# Fitting a nanobody to the helical face of an Hpt domain

The site on this target, an Hpt domain-containing protein from Rhodobacterales, posed a problem of mixed chemistry. Its helices displayed leucine, valine and phenylalanine side chains among acidic ones. Covering nonpolar groups generally favors association, whereas taking water away from a charge is costly unless a polar partner replaces it.

Target sequence: MIDWNKVHELREDIGREDFSEVVDLFLEEVELTIAALGNADRSMEHDLHFLKGSASNLGFVAFADLCRQGETAASQGNAGKVNVPEIVGIYRDSKDAFLTDFDLKLAG

Starting nanobody sequence: EVQLVESGGGLVQPGGSLRLSCAASGFPLRYYRMSWVRQAPGKGLEWIGRIWRAGGAIYNPSLKSLVTISRDNSKNTLYLQMNSLRAEDTATYYCARAEGLNPHDFGDLDIWGQGTTVTVSS

Modelled complex:
Amino acid sequence: MIDWNKVHELREDIGREDFSEVVDLFLEEVELTIAALGNADRSMEHDLHFLKGSASNLGFVAFADLCRQGETAASQGNAGKVNVPEIVGIYRDSKDAFLTDFDLKLAG
Amino acid sequence: EVQLVESGGGLVQPGGSLRLSCAASGFPLRYYRMSWVRQAPGKGLEWIGRIWRAGGAIYNPSLKSLVTISRDNSKNTLYLQMNSLRAEDTATYYCARAEGLNPHDFGDLDIWGQGTTVTVSS
């Protein structure tokens, strides 16, 4: 669900001070994007591309994989077949896992 | 064609203020994080800051009190407000589209503008 090696690598590259702020911005961006996913005035393909890349960069690998599948479907004209509830569900589970283990996994 | 075009550069006196614009075409700005970067004559690249889709920004600590990044998604335009300019702020200023989370990283900037030159001189 979470690739903690990627989380550690990103934290090392960014530095401790900025990493916490980057995580806060990531969570805010993703949640705003998910809430708007599928709205008539937005491109589902662009939104899923963003979610896939952001999730991969922080190590939300299960969420990133579902976003990748949705992006592919949207790019093929099948945006209506994207399982948005499943994408929301895996994000919520991934966020809960990330925040629950955050201090333990990153204490060192 | 995907393109970024900076404008608003020029000559300004020390202590002055300037707002740079970055017009995006060929892609909708609202889906992307964006960065400002500068290069002083004869120097390397220096990151200024990165703005996230929701509007939050992370700035280079050495510039944080002097700059503000904003965007207007309805105009597909990114802005850099600079205040209290000094001779050392003389540089070419670039906007760039960012793919990643690390605001310090130049390697995740996939589309760059051609730059606009700011000269701070008495």

All structures and binding effects here were predicted by computation, and none was measured. Numbering runs sequentially along each chain, without an antibody scheme. Each variant was made from the running best, initially the starting nanobody, and compared with it. All changes lay in the binder's recognition loops, CDR1 to CDR3.

## The CDR2 loop and its neighbors

The first variant combined W to F at position 52 and R to L at position 53, in CDR2, with N to G at position 102, in CDR3. W52 had rested against target L25 and E29, and N102 against target I14. R53 had touched target E29 and F50, hydrogen-bonded to T33 and formed a salt bridge with D47, close to the like charge of R42. Introducing these changes kept predicted affinity about the same, and they were not carried forward. F52 preserved the tryptophan's contacts, L53 kept target F50 and a backbone hydrogen bond to E29, and G102 only grazed the target. Gains and losses may have cancelled.

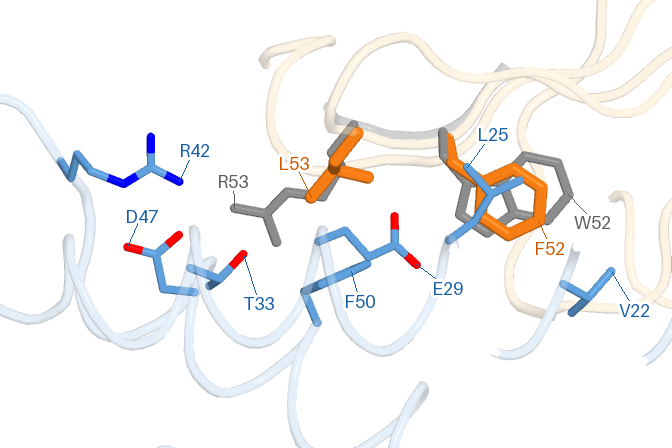
R to L at position 53 and W to F at position 52 near target L25, E29 and F50, with old side chains gray, new ones orange and target residues blue. Dashes in these pictures mark polar contacts in a single prediction; the text goes by what most predictions agree on, which may be fewer bonds.

In CDR1, Y to F at position 32 removed the hydroxyl from a ring that lay against target H46. For predicted binding, the change was inconsequential, and it was not kept. F32 still met H46, suggesting that the ring sufficed for this contact.

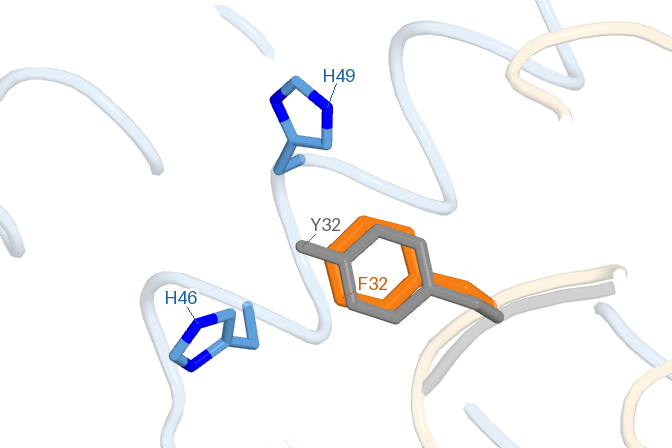
Y to F at position 32, beside target H46 and H49.

W to L at position 52 replaced the broad ring over target L25 and E29 with a branched side chain. Once it was introduced, the nanobody became a far weaker binder in the prediction. No reliable binding arrangement emerged, so new contacts could not be assigned. Leucine may have suited this surface less well than a flat ring.

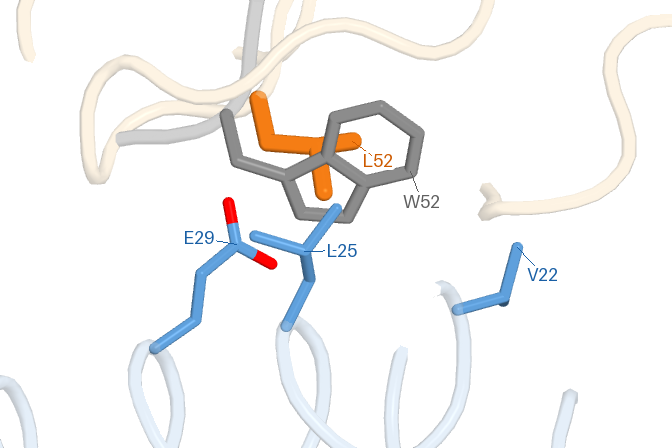
W to L at position 52, with target V22, L25 and E29.

## Polar contacts across the site

Y to F at position 31 altered a CDR1 residue that hydrogen-bonded to the backbone of target S43 and leaned on S43, H46 and D47. With it in place, computed binding stayed about level, and the tyrosine was retained. F31 only brushed target R42, H46 and F50, so the tyrosine's hydrogen bond appeared dispensable.

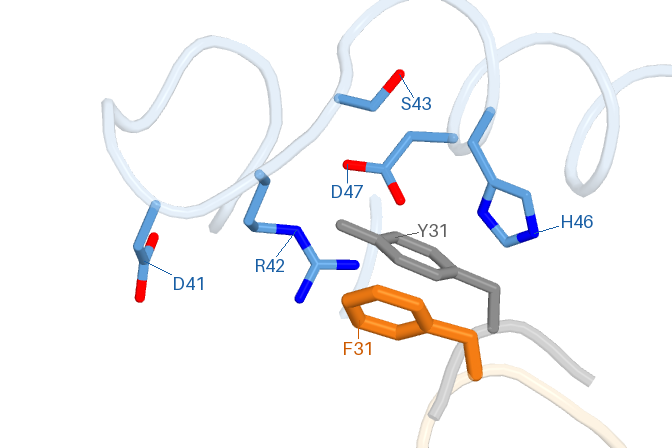
Y to F at position 31, near target S43, H46 and D47.

Another variant joined R to L at position 33, W to K at position 52 and I to K at position 58. In CDR1, R33 had formed a salt bridge with target E29, hydrogen-bonded to S54 and touched F50. In CDR2, W52 had covered target L25 and E29, and I58 had covered E21, V22 and L25. Introducing the set lowered predicted affinity. The binder shifted: L33 kept only F50, K52 made little contact, and K58 paired with E21. The new salt bridge apparently did not repay the losses, though no single change could be blamed.

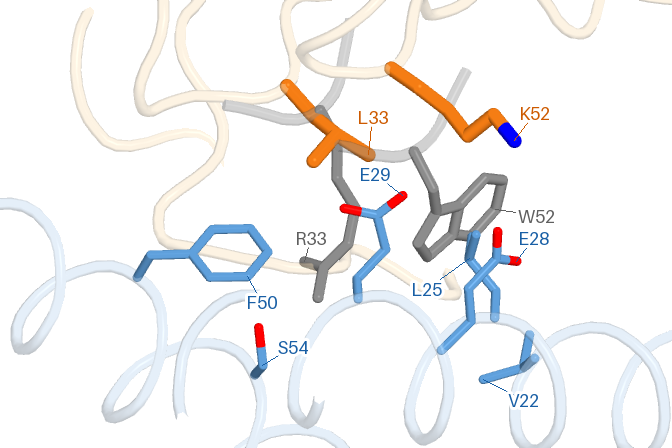
R to L at position 33 and W to K at position 52, with target L25, E29, F50 and S54.

H to Y at position 104 enlarged a CDR3 residue that touched target I14 and hydrogen-bonded to D18. For modelled binding, this was harmful. Y104 kept the bond to D18 but lost I14, which binder P103 now touched. The longer ring probably fitted this edge less well.

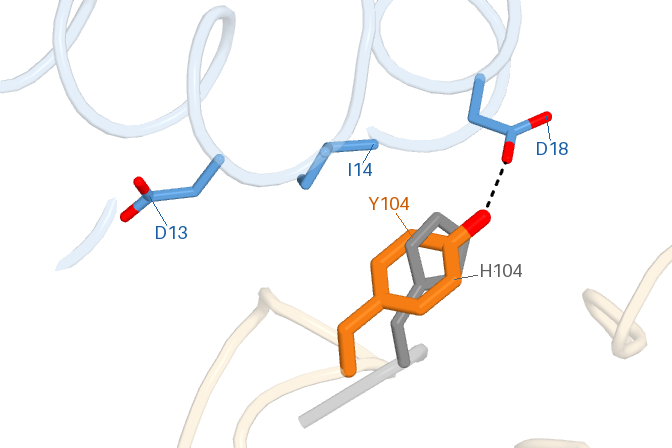
H to Y at position 104, near target D13, I14 and D18.

Y to H at position 31 put a smaller, more polar ring where tyrosine met target S43, H46 and D47. The nanobody became a much weaker predicted binder. H31 merely skimmed target R42, and binder R30 lost its hydrogen bond to the backbone of target D41. Phenylalanine had shed similar contacts without penalty, so those losses did not explain the difference.

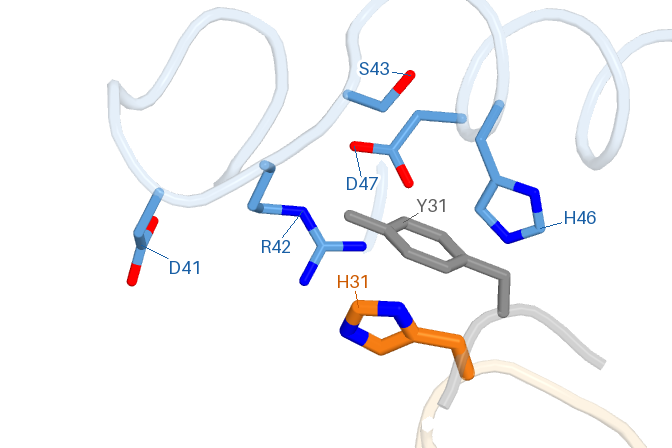
Y to H at position 31, with target R42, S43, H46 and D47.

## The surface around target E29 and F50

A to V at position 54 added bulk to a CDR2 residue that touched target E28. With valine in place, predicted binding rose, and this variant became the running best. V54 reached both E28 and E29, while binder W52 gained target V22. Glutamate has nonpolar carbons below its charged tip, and valine plausibly covered more of them.

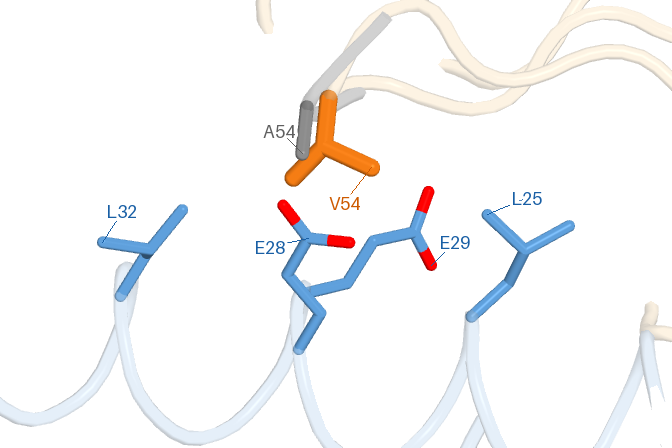
A to V at position 54, beside target L25, E28, E29 and L32.

On that background, R to L at position 53 was made alone. The arginine had touched target E29 and F50, bonded to T33 and paired with D47, while lying near target R42. Introducing leucine raised predicted affinity, and it joined V54 in the running best. L53 kept E29, F50 and the backbone hydrogen bond to E29. Relief from repulsion by R42, or a lower cost of shedding water, may have outweighed the lost polar bonds. The same change had brought no net gain in the first variant, where its companions and background differed.

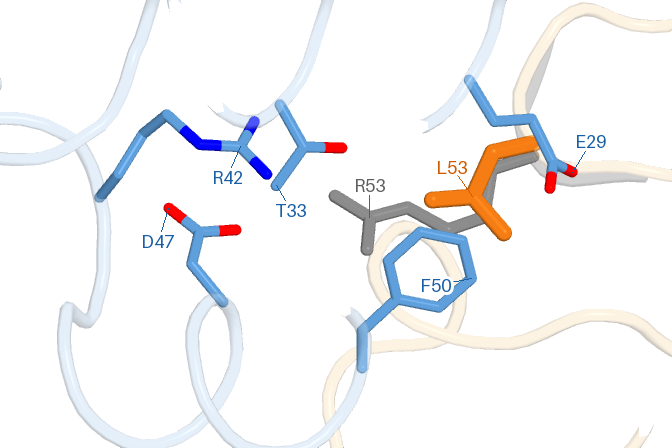
R to L at position 53, among target E29, T33, R42, D47 and F50.

## The center and rims of the interface

Y to V at position 31, W to S at position 52 and H to K at position 104 came together. Y31 had met target R42, S43, H46 and D47; W52 had covered V22, L25 and E29; and H104 had engaged I14 and D18. For predicted binding, the combination made little difference, and it was not kept. V31 touched target H46 and bonded to it through its own backbone, while S52 still met L25 and E29. K104 formed a salt bridge with D18 and a hydrogen bond to the backbone of I14. These polar links may have offset the smaller side chains at positions 31 and 52.

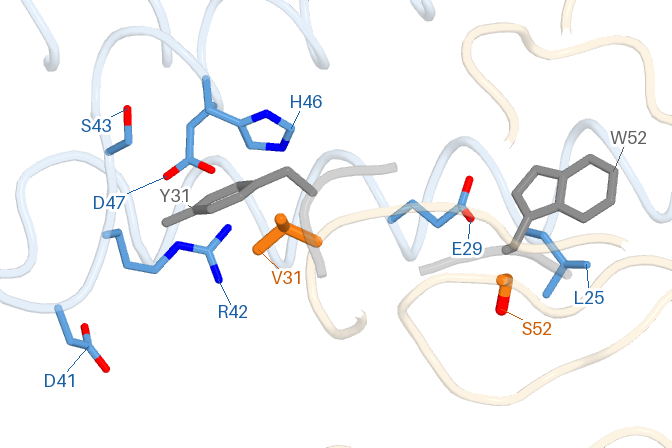
Y to V at position 31 and W to S at position 52, with target L25, E29, S43 and H46.

The next variant carried R to S at position 33, I to N at position 58 and L to H at position 101. R33 had engaged target E29, F50 and S54, and I58 had lain over E21, V22 and L25. In CDR3, L101 had nestled among target L10, V22, F26, N57 and L58. Once these changes were introduced, the nanobody was predicted to bind far more weakly. It could not be placed reliably on the target. Losing a salt bridge while making nonpolar contacts polar probably removed too much, but the individual costs were unknown.

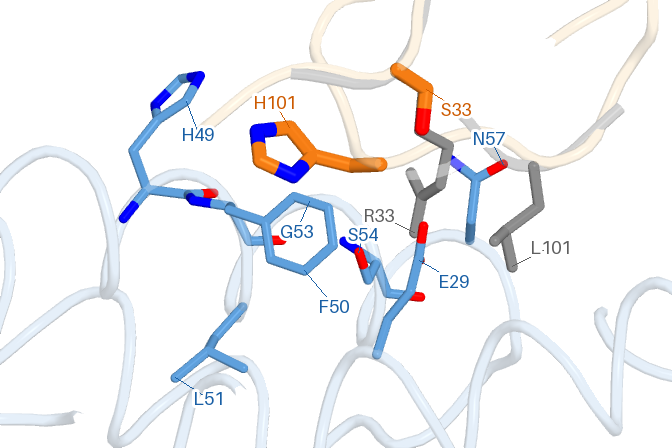
L to H at position 101 and R to S at position 33, overlaid on the earlier design's pose near target E29, F50, S54 and N57.

H to W at position 104 set a double ring where histidine touched target I14 and bonded to D18. With it in place, computed binding fell. W104 lay against both residues without the hydrogen bond, and binder I58 lost target V22. Together with the tyrosine result, this suggested that large aromatics fitted poorly here.

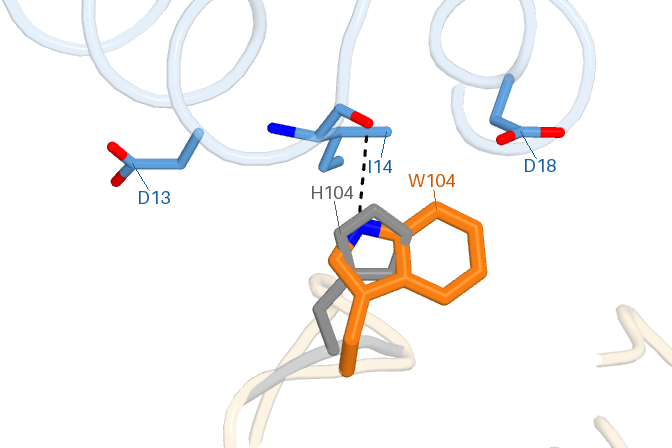
H to W at position 104, near target D13, I14 and D18.

R to I at position 30 removed a CDR1 positive charge that sat near target R42. Introducing it left predicted affinity about the same, and the running best stood. I30 scarcely reached R42. Any repulsion at this rim was probably mild.

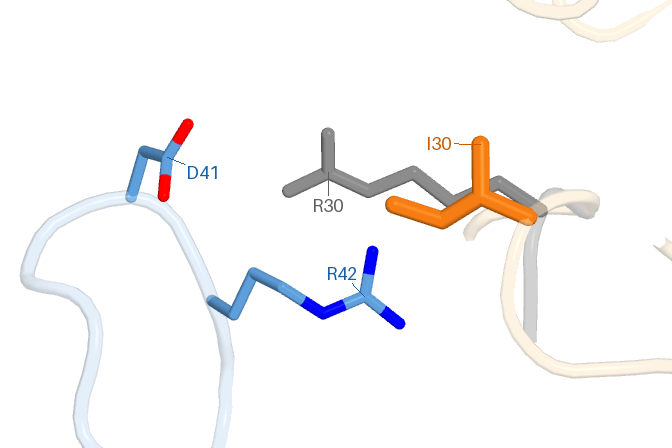
R to I at position 30, beside target D41 and R42.

P to S at position 28 was then combined with R to I at position 30 and W to F at position 52. In CDR1, P28 had touched target H46 and R30 had sat near R42, while W52 had covered V22, L25 and E29. For predicted binding, the trio was beneficial, and all three entered the running best. S28 had no stable contact, I30 grazed R42, and F52 kept the tryptophan's partners. Elsewhere, binder I58 gained target D18, binder N102 gained L10, and binder H104 traded its bond with D18 for one with the backbone of D13. A subtle resettling may have helped, but no change could be credited alone.

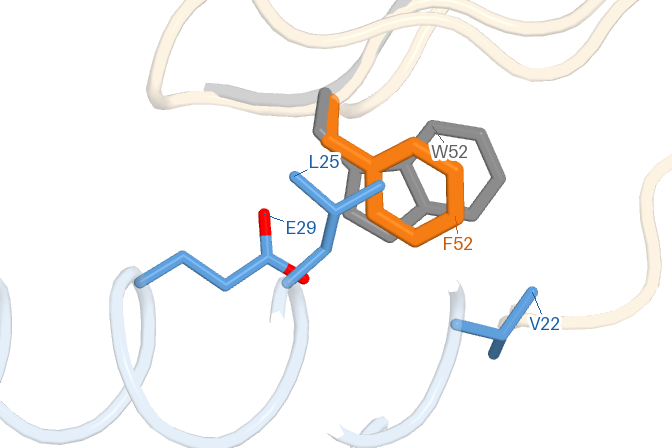
W to F at position 52, with target V22, L25 and E29.

## The nonpolar patches beneath CDR3 and CDR2

N to L at position 102 placed a nonpolar side chain where asparagine touched target L10 and I14. The nanobody became a far weaker binder in the model. L102 retained both partners and added D13, but binder L101 lost target L10, F52 lost V22 and I58 lost D18. Leucine may have made room for itself at its neighbors' expense.

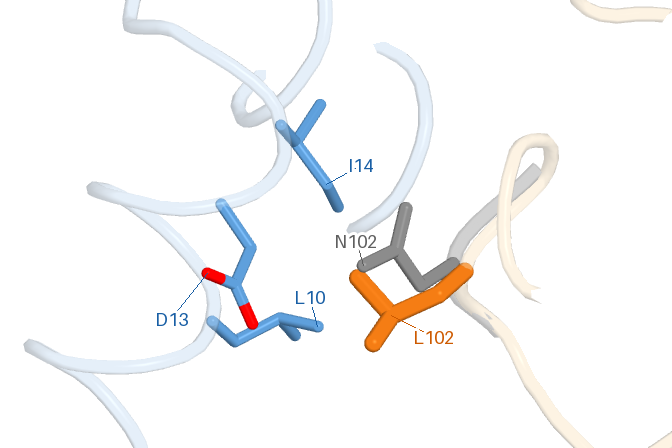
N to L at position 102, near target L10, D13 and I14.

L to G at position 53 removed the side chain resting on target E29 and F50. With glycine in place, predicted binding fell. The backbone hydrogen bond to E29 survived, but the side-chain contacts vanished. Leucine therefore seemed to contribute useful surface, beyond simply lacking arginine's charge.

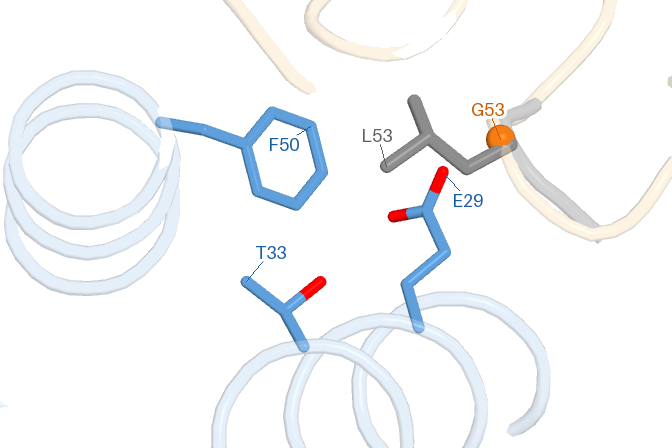
L to G at position 53, with target E29, T33 and F50.

L to F at position 101 enlarged the residue seated among target L10, V22, F26 and N57. Introducing it sharply lowered predicted affinity. F101 kept those partners and its backbone hydrogen bond to N57, and added S54 and L58, while binder F52 lost target V22. The contacts did not readily explain so large a drop, although the ring may have crowded the pocket.

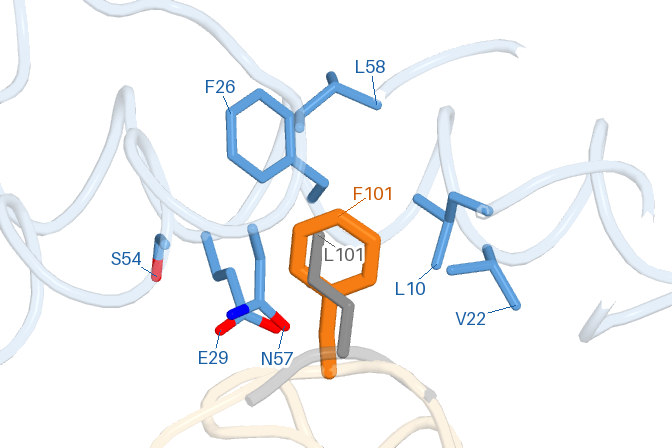
L to F at position 101, among target L10, V22, F26, N57 and L58.

F to L at position 52 took away the ring covering target V22, L25 and E29. For computed binding, this was very harmful. L52 lost V22 and reached F26, while binder I58 lost target D18, E21 and L25. Leucine had now fared badly here on two backgrounds. Since serine had been tolerated in a combination, the cause may have been leucine's shape as much as the missing ring.

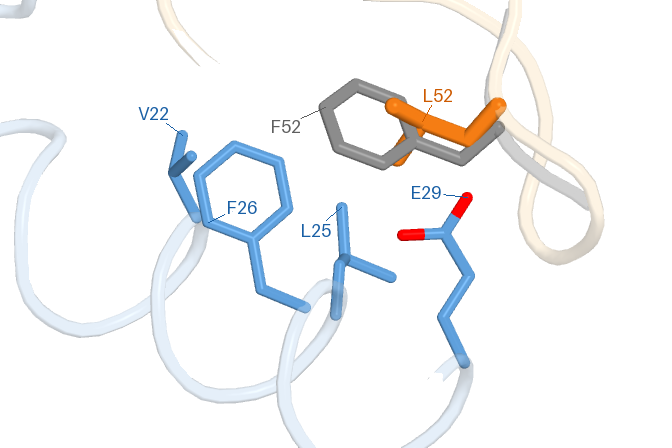
F to L at position 52, beside target V22, L25, F26 and E29.

N to V at position 102 put a short, branched side chain where asparagine met target L10 and I14. The nanobody became neither a tighter nor a weaker predicted binder, and asparagine stayed. V102 touched D13 and I14 without disturbing other contacts, suggesting that leucine's trouble had come from its reach more than its nonpolar character.

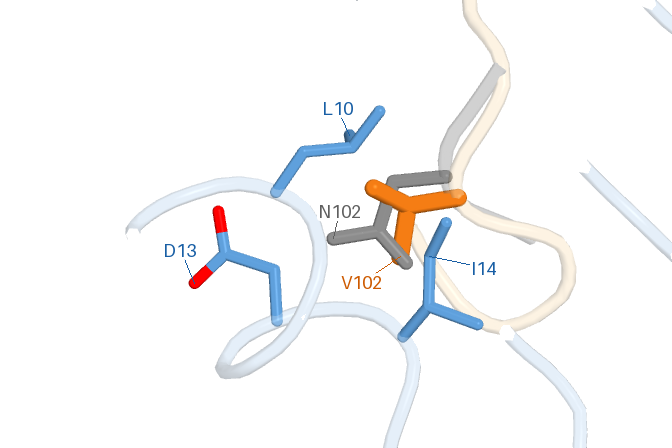
N to V at position 102, with target L10, D13 and I14.

## What the target wants from a binder

The best design overall carried P to S at position 28, R to I at position 30, W to F at position 52, R to L at position 53 and A to V at position 54. It was predicted to bind far better than the start, with a confidently modelled interface.

Final nanobody sequence: EVQLVESGGGLVQPGGSLRLSCAASGFSLIYYRMSWVRQAPGKGLEWIGRIFLVGGAIYNPSLKSLVTISRDNSKNTLYLQMNSLRAEDTATYYCARAEGLNPHDFGDLDIWGQGTTVTVSS

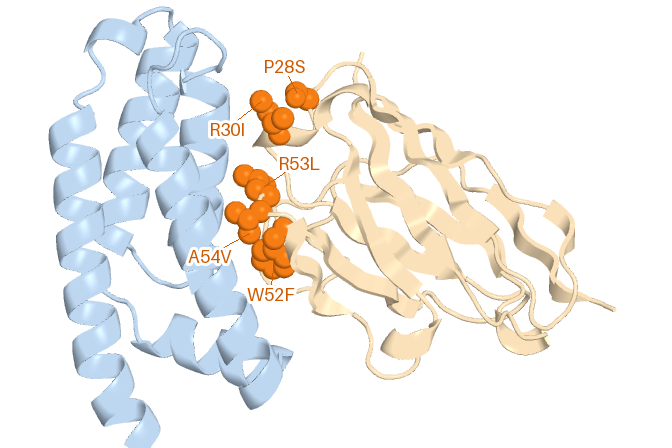
The whole final complex, with the target pale blue, the binder pale orange and side chains that differ from the start as orange spheres.

The predictions favored a closely fitted nonpolar center: binder L101 among target L10, V22 and F26, with F52 and I58 over V22 and L25. The gains traceable to single changes came from leucine at position 53, against target E29 and F50, and valine at position 54, along E28 and E29. Binder R33 supplied a countercharge for target E29, although it and I58 were only ever replaced in combinations.

At the rims, the predictions accepted tyrosine or phenylalanine at binder positions 31 and 32, and a compact residue such as asparagine or valine at 102. They preferred histidine to larger rings at 104, beside target I14. They argued against histidine at 31, leucine at 52 or 102, glycine at 53 and phenylalanine at 101. Overall, they favored side chains that covered the target's nonpolar surface without displacing their neighbors.